An aspartate sits on a loop of the target, an RNA-binding protein from Actinomycetes, where a short charged stretch meets a hydrophobic patch formed largely by helices. The binder facing it is a nanobody. Every structure and outcome described here is a prediction, and none comes from an experiment.

Target sequence: MYVQTSYLPATKEIRDLLTELLDRDIQVSPSTPLAPTPNNPCTVAVYVDDTLQVTSVIAFDLALSAHAGAAIGLVPVTGAQAAIEERVLSETLRENVYEVLNIAASLFNKDGATHVRLYDAHHIGNPLPGDVLARALTLGRREDLAVEVGGYGPGRLSVVLVA

Starting nanobody: EVQLVESGGGLVQAGGSLRLSCAASGFTVSSSRMGWYRQAPGKQRVVVASITKAGFTFYANSVKGRFTISRDNAKNTVYLQMNSLKPEDTAVYYCARIDRNGEVELASWGQGTQVTVSS

Co-folded model of the target and the binder:
């Protein structure tokens, strides 16, 4: 059994991190659970503790992946719109989303909580392993948000604790 | 009046290193997102690195692991450490103040500093 507890970030902490990281106005609101499917592809990040046990998953839908990836990389909004219409992220946007998700590990690192780092990210366009999908669909301790990235557009994310 | 003065460029062999400096006046570098851009002959000026007000860094994929942006608030200066330089890094490098829309005011660009990497 666990000796440490994983921390579920507050909505405000998620908004504040994205605001500072993207240097954009970020609005968030509660949403229904985000489910990665072939018709709703997501970038899915897996986080682990120091013993390599999976603790949490963050999912960005296609729209948020494109908008956040473009914002951090100073890619014009038309580049994000093209990725959404084509349903494929460029290598640049994919790598940018990875960087956002790598930094997002800090959302879990509160005093007294299990230390967490990014283990891997499953990119849009690749099959999502069944165990990763099951973790992303875990009910209970999760945040599901609609996100507006100022100057770009809307998207959705989930933060899911699995341990 | 906002001014940005780039320095530290030069001729270097492939695999070498250079450190660029950007001395800012008319504003505090920590009050804005700051970036390094480069422009190769016949090409558009593109961002290679940036640092946000909060200190988060971002790098273009072509320079990740080789370039490091930093700032020294006491000297009001932004740096670009460039390691493992390649001929394709040859360009004029510009420091820039980036606004909340991700844009750079046209009048604020400096003269830039030339980096030439020989094979």
């Amino acid at each position: 059994m666990y000796v440490q507890t994983s921390y579920l970030p507050a909505t405000k902490e998620i908004r504040d991190l994205l605001t500072e990281l993207l240097d954009r106005d970020i609005q968030v609101s509660p949403s229904t659970p985000l489910a990665p499917t072939p018709n709703n592809p997501c970038t899915v990040a897996v986080y682990v503790d120091d013993t390599l046990q999976v603790t949490s998953v963050i999912a960005f839908d296609l729209a948020l992946s494109a908008h956040a990836g473009a914002a951090i990389g100073l890619v014009p909004v038309t580049g994000a719109q093209a990725a959404i219409e084509e349903r494929v992220l460029s290598e640049t946007l994919r790598e940018n989303v990875y960087e956002v998700l790598n930094i997002a590990a800090s959302l879990f690192n509160k005093d007294g909580a299990t230390h967490v780092r990014l283990y891997d990210a499953h990119h849009i366009g690749n099959p999502l392993p069944g165990d990763v999908l099951a973790r992303a669909l875990t009910l209970g301790r999760r945040e599901d948000l609609a996100v507006e990235v100022g100057g770009y557009g809307p998207g959705r994310l989930s933060v899911v604790l699995v341990a | 009046e906002v001014q940005l003065v780039e320095s530290g460029g030069g001729l270097v062999q492939a695999g070498g290193s250079l450190r660029l400096s950007c001395a800012a006046s008319g504003f505090t570098v920590s009050s804005s997102r700051m970036g390094w851009y480069r422009q190769a002959p016949g090409k558009q000026r593109v961002v290679v690195a940036s640092i946000t007000k909060a200190g988060f860094t971002f790098y273009a994929n072509s320079v990740k692991g080789r370039f490091t942006i930093s700032r020294d608030n006491a000297k009001n200066t932004v740096y670009l450490q460039m390691n493992s330089l390649k001929p394709e890094d040859t360009a004029v490098y510009y420091c820039a103040r980036i606004d909340r829309n991700g844009e750079v005011e046209l009048a604020s660009w400096g003269q830039g500093t030339q980096v030439t990497v020989s094979s």

Numbering runs sequentially along each chain, without an antibody scheme. Each candidate is compared with the parent sequence, the best design so far.

## Position 56

Q: With F56R, is predicted binding tightened or loosened?

A: Loosened, and sharply. In CDR2, F56 rests against the target's L17, E20, L21 and I103, whereas the arginine candidate finds no reliable placement. Despite the nearby glutamate, this mostly hydrophobic patch probably resists burying a charge.

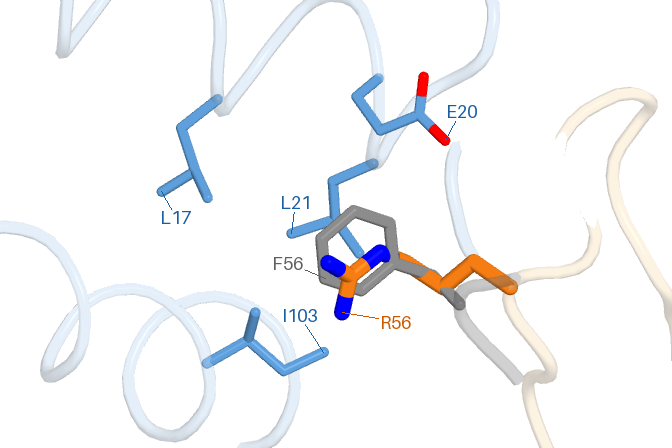
F56R, with the old side chain gray, the new one orange, and target residues L17, E20, L21 and I103 blue. Each close-up shows one of several predicted models, with close polar atoms joined by dashes; the text counts only contacts that most of the models share.

## Position 54

Q: Is the A54R candidate expected to bind more tightly or more loosely than the parent sequence?

A: Far more loosely. A54 of CDR2 lies against target E20, and with arginine no convincing complex emerges. Opposite charges can attract, but there may be too little room here for a long side chain.

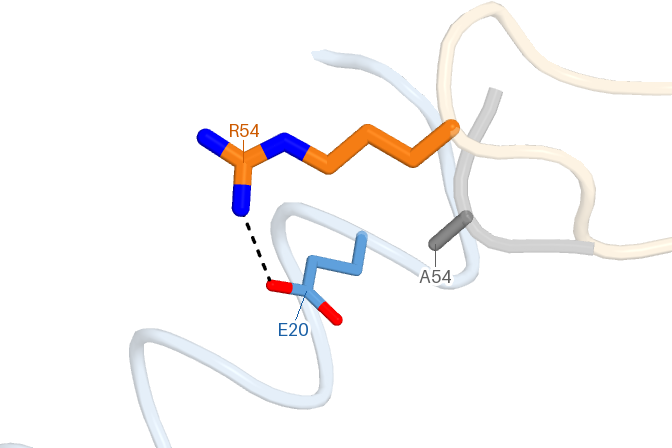
A54R beside target E20.

## Positions 53, 54, 58 and 100

Q: What is your verdict on K53H+A54R+F58V+R100Q: a help, a hindrance, or neither?

A: A large predicted hindrance, leaving the binding mode uncertain. In the parent sequence, R100 of CDR3 forms salt bridges with target D23 and D25, which glutamine cannot make. Binder F58 covers target I72, G73 and N96, while K53 only grazes D23. A54R is already damaging alone, so the other swaps cannot be judged.

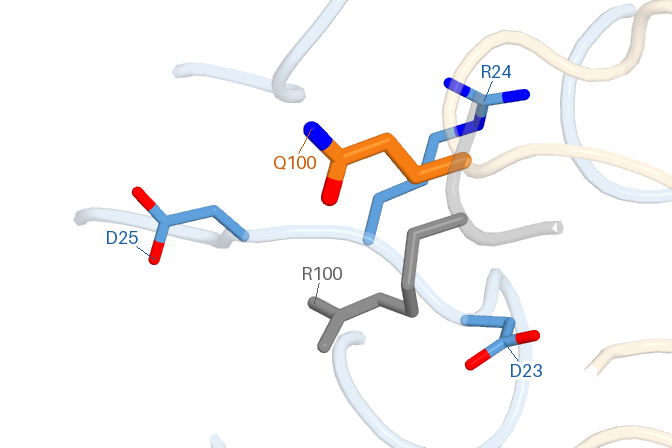
R100Q near target D23, R24 and D25.

## Positions 33 and 58

Q: Does R33V+F58S tighten or loosen modelled binding?

A: It loosens it greatly, with no dependable docking. R33 of CDR1 touches target D23 and L74 and hydrogen-bonds to the I72 backbone. Valine's side chain cannot make that bond, and serine removes the ring at binder position 58; either loss could matter.

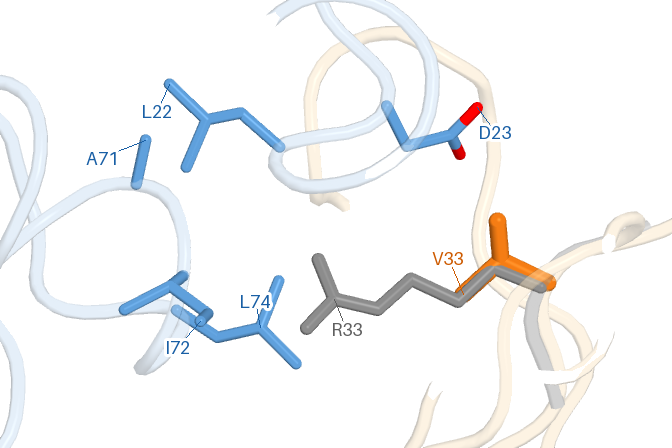
R33V, overlaid on the earlier design's pose, with target L22, D23, A71, I72 and L74.

## Position 56 again

Q: Should F56Y bind more tightly or more loosely than the parent sequence?

A: More tightly, by prediction, and it becomes the parent sequence. Tyrosine keeps an aromatic ring against target E20, L21 and I103, though the L17 contact drops away. Its hydroxyl may suit the patch's polar edge, but no new bond from it explains the gain.

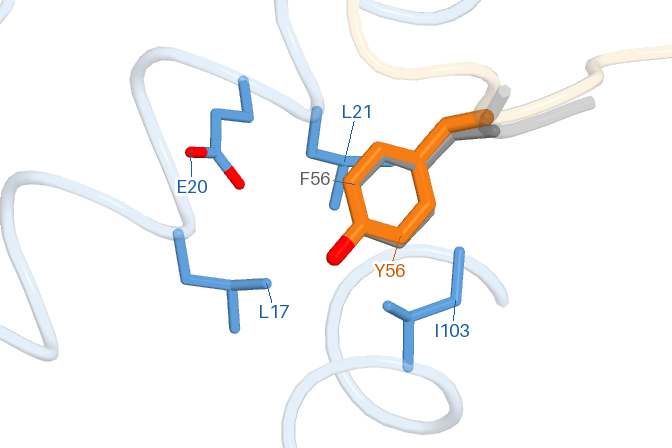
F56Y among target L17, E20, L21 and I103.

## Positions 33, 54, 98 and 101

Q: Is R33K+A54V+I98L+N101I a help, a hindrance, or neither?

A: A severe hindrance to computed binding, with no settled complex. Binder R33 now hydrogen-bonds to the backbones of target A71 and I72, an arrangement lysine may struggle to copy. Valine adds bulk beside target E20. In CDR3, I98 touches target L74 and N101 bonds through its backbone to target R24. No single swap can be blamed.

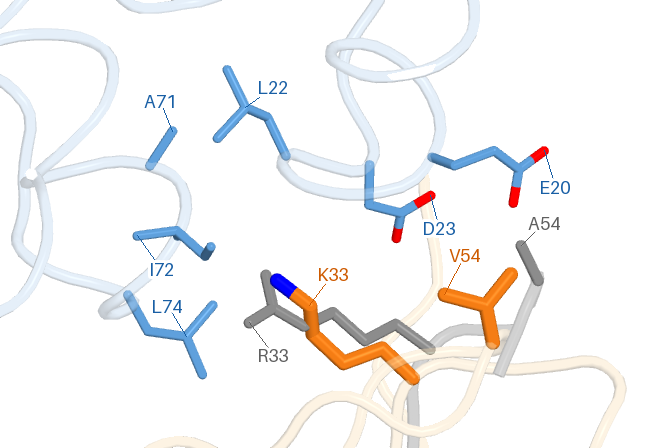
R33K+A54V with target E20, L22, D23, A71, I72 and L74.

## Position 58

Q: With F58M, is the predicted hold on the target tightened or loosened?

A: Much loosened. The CDR2 phenylalanine lies over target I72, G73 and N96, but the methionine candidate cannot be placed with confidence. Hydrophobicity alone seems insufficient: a flat ring probably fits better over the backbone that glycine leaves exposed.

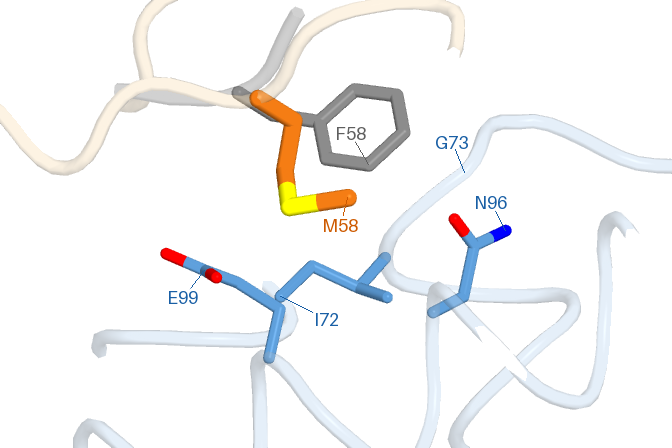
F58M facing target I72, G73, N96 and E99.

## Positions 52 and 101

Q: Would you expect T52I+N101S to bind more tightly or more loosely?

A: Much more loosely in the prediction, which offers no trustworthy arrangement. T52 of CDR2 hydrogen-bonds to the target's E20 backbone, and isoleucine lacks the necessary hydroxyl. Serine could in principle keep N101's backbone bond to target R24. Suspicion falls on the bulky, branched isoleucine, though the swaps are not separated.

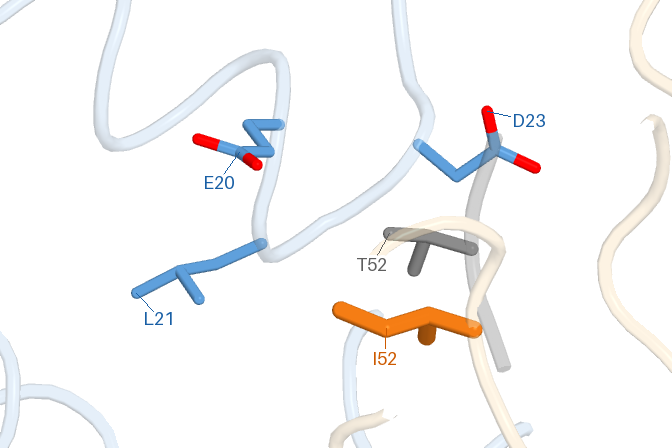
T52I near target E20, L21 and D23.

## Positions 53 and 105

Q: How would you call K53R+E105D: help, hindrance, or neither?

A: A predicted help, and both swaps are carried forward. Where K53 of CDR2 merely brushes target D23, R53 presses against it, adding a salt bridge and a backbone hydrogen bond. Position 105 in CDR3 has no steady contact before or after, so arginine is the likelier contributor, though it is not tested alone.

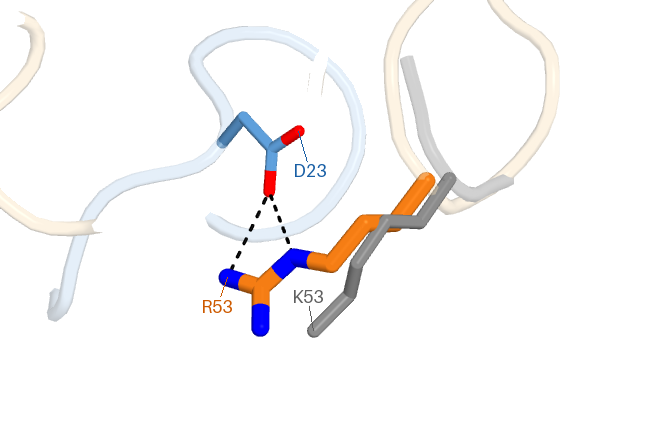
K53R beside target D23.

## Position 58 again

Q: Does F58W tighten binding or loosen it?

A: It tightens modelled binding and joins the parent sequence. Tryptophan keeps the contacts with target I72, G73 and N96 and adds a hydrogen bond to N96. Set beside the methionine result, this suggests a surface that rewards a broad ring bearing a hydrogen-bond donor.

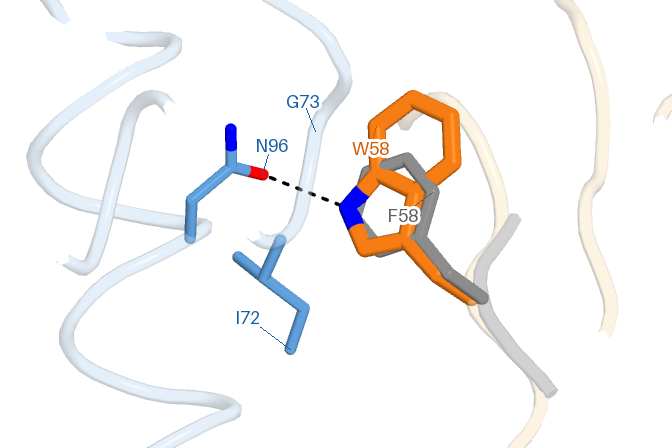
F58W against target I72, G73 and N96.

## Position 54 again

Q: Is A54K predicted to bind more tightly or more loosely than the parent sequence?

A: Far more loosely. Lysine still touches target E20, but its neighbours are disturbed: binder T52 loses its bond to the E20 backbone, and Y56 leaves E20 for target I72 and a hydrogen bond to E99. As with arginine, crowding is a plausible cause.

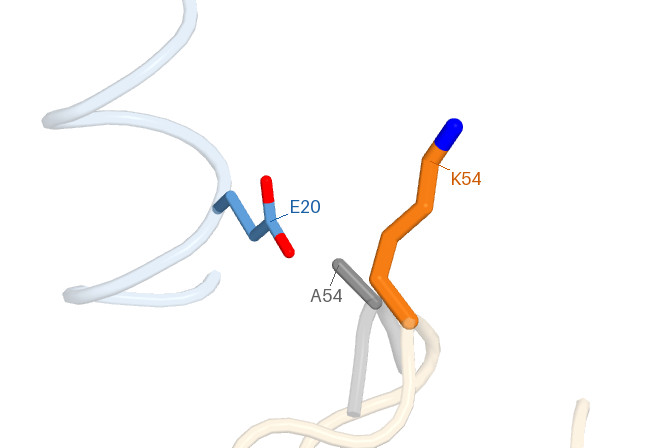
A54K next to target E20.

## Positions 52, 99, 100 and 103

Q: Does T52M+D99E+R100F+E103G help, hinder, or do neither?

A: It helps predicted binding, and all four swaps are kept. M52 trades the bond to target E20 for packing against L21, while still touching D23. R100, by now making only a backbone bond to target R24, gives way to a ring lying against R24, G150 and G151. Binder E99 makes no steady contact, and G103 scarcely reaches target G151.

Target R24 also gains a salt bridge with binder D105, loses its bond to N101 and comes near the like charge of R33. Added nonpolar packing may outweigh the losses, but this candidate cannot apportion credit.

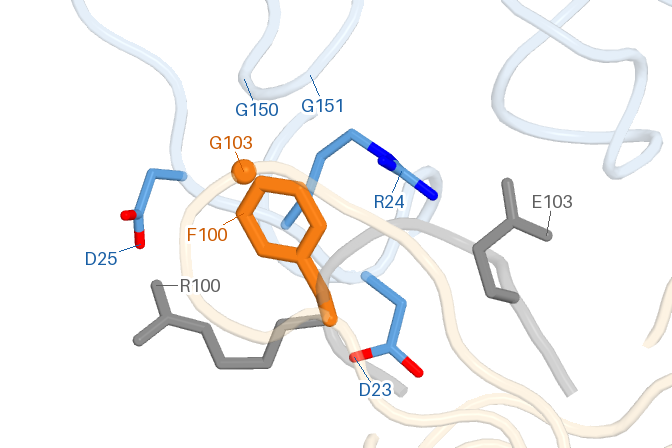
R100F+E103G with target D23, R24, D25, G150 and G151.

## Position 105

Q: With D105A, is computed binding tightened or loosened?

A: Loosened, so aspartate stays. Alanine gives up the salt bridge to target R24 and only skims L74. Binder R33 is no longer close to R24's like charge, but that relief apparently does not repay the lost pairing.

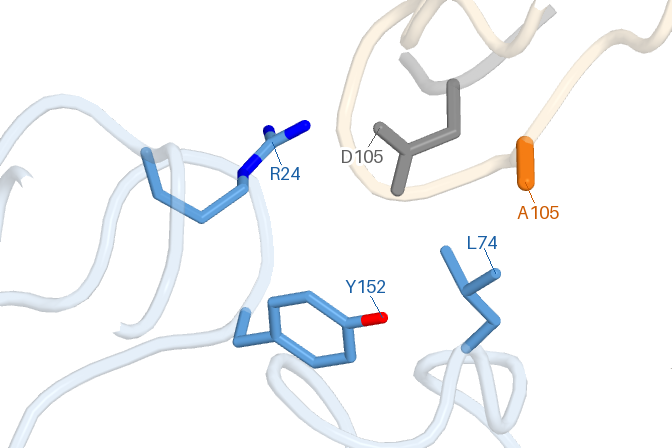
D105A near target R24, L74 and Y152.

## Positions 54 and 100

Q: Should A54Y+F100M bind more tightly or more loosely?

A: More loosely, as modelled. Y54 reaches target T19 as well as E20, while M100 touches D23 and R24 but abandons G150 and G151. Binder M52 loses target L21, and Y56 exchanges E20 for a bond to target E99. Crowding in CDR2, the missing CDR3 ring, or both may be responsible.

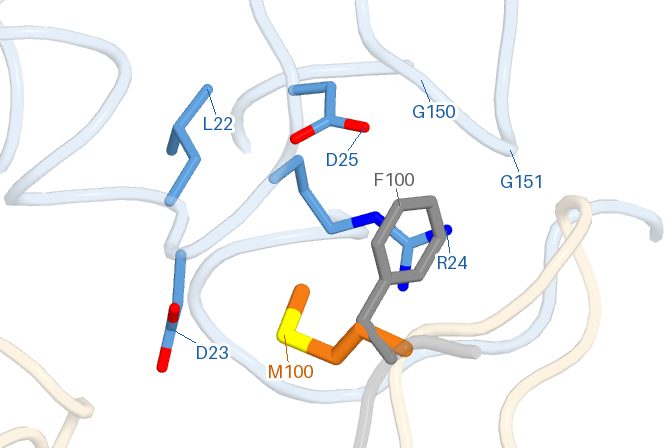
F100M among target L22, D23, R24, D25, G150 and G151.

## Position 52

Q: What about M52T: a help, a hindrance, or neither?

A: A predicted hindrance, so methionine stays. Threonine recovers the bond to the target's E20 backbone and keeps D23, but loses L21. This reversal isolates one of the earlier grouped swaps and suggests that an unbranched chain reaching the leucine is worth more here than the hydrogen bond.

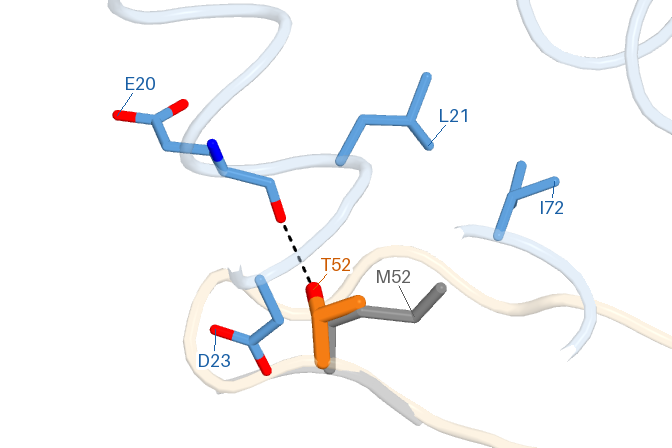
M52T with target E20, L21, D23 and I72.

## What the target wants

The best design carries T52M+K53R+F56Y+F58W+D99E+R100F+E103G+E105D. It is predicted to bind far better than the start, with a confidently modelled interface.

Final nanobody: EVQLVESGGGLVQAGGSLRLSCAASGFTVSSSRMGWYRQAPGKQRVVVASIMRAGYTWYANSVKGRFTISRDNAKNTVYLQMNSLKPEDTAVYYCARIEFNGGVDLASWGQGTQVTVSS

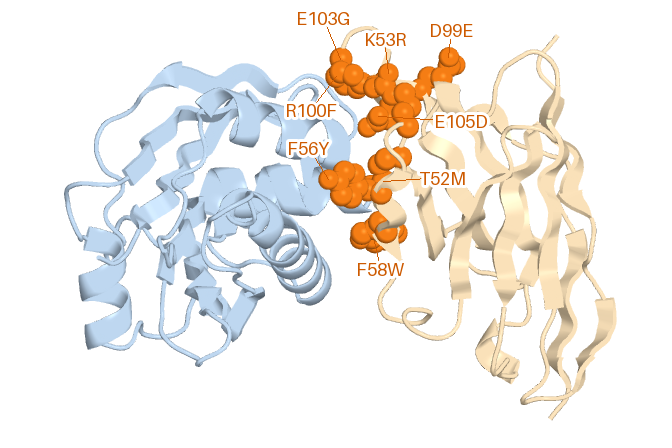
The final complex, with the target pale blue, the binder pale orange, and side chains that differ from the start as orange spheres.

The predictions favor aromatic rings in CDR2: tyrosine at 56 on the target's L17, L21 and I103 patch, and tryptophan at 58 over I72 and G73, bonding to N96. Nearby, they prefer methionine at 52 to reach target L21 and a small alanine at 54 against E20.

Along the target's charged loop, they favor aspartate at 105 opposite R24. Arginine at 53 against target D23 and phenylalanine at 100 against R24, G150 and G151 also look suitable, though neither is tested alone. Binder R33 bonds to the target's A71 and I72 backbones, I98 touches L74 and framework N61 bonds to E95, but their individual worth is unknown.

The swaps to avoid are those that put a positive charge at 56, remove the ring at 58, lengthen 54 into lysine or arginine, or strip the charge from 105.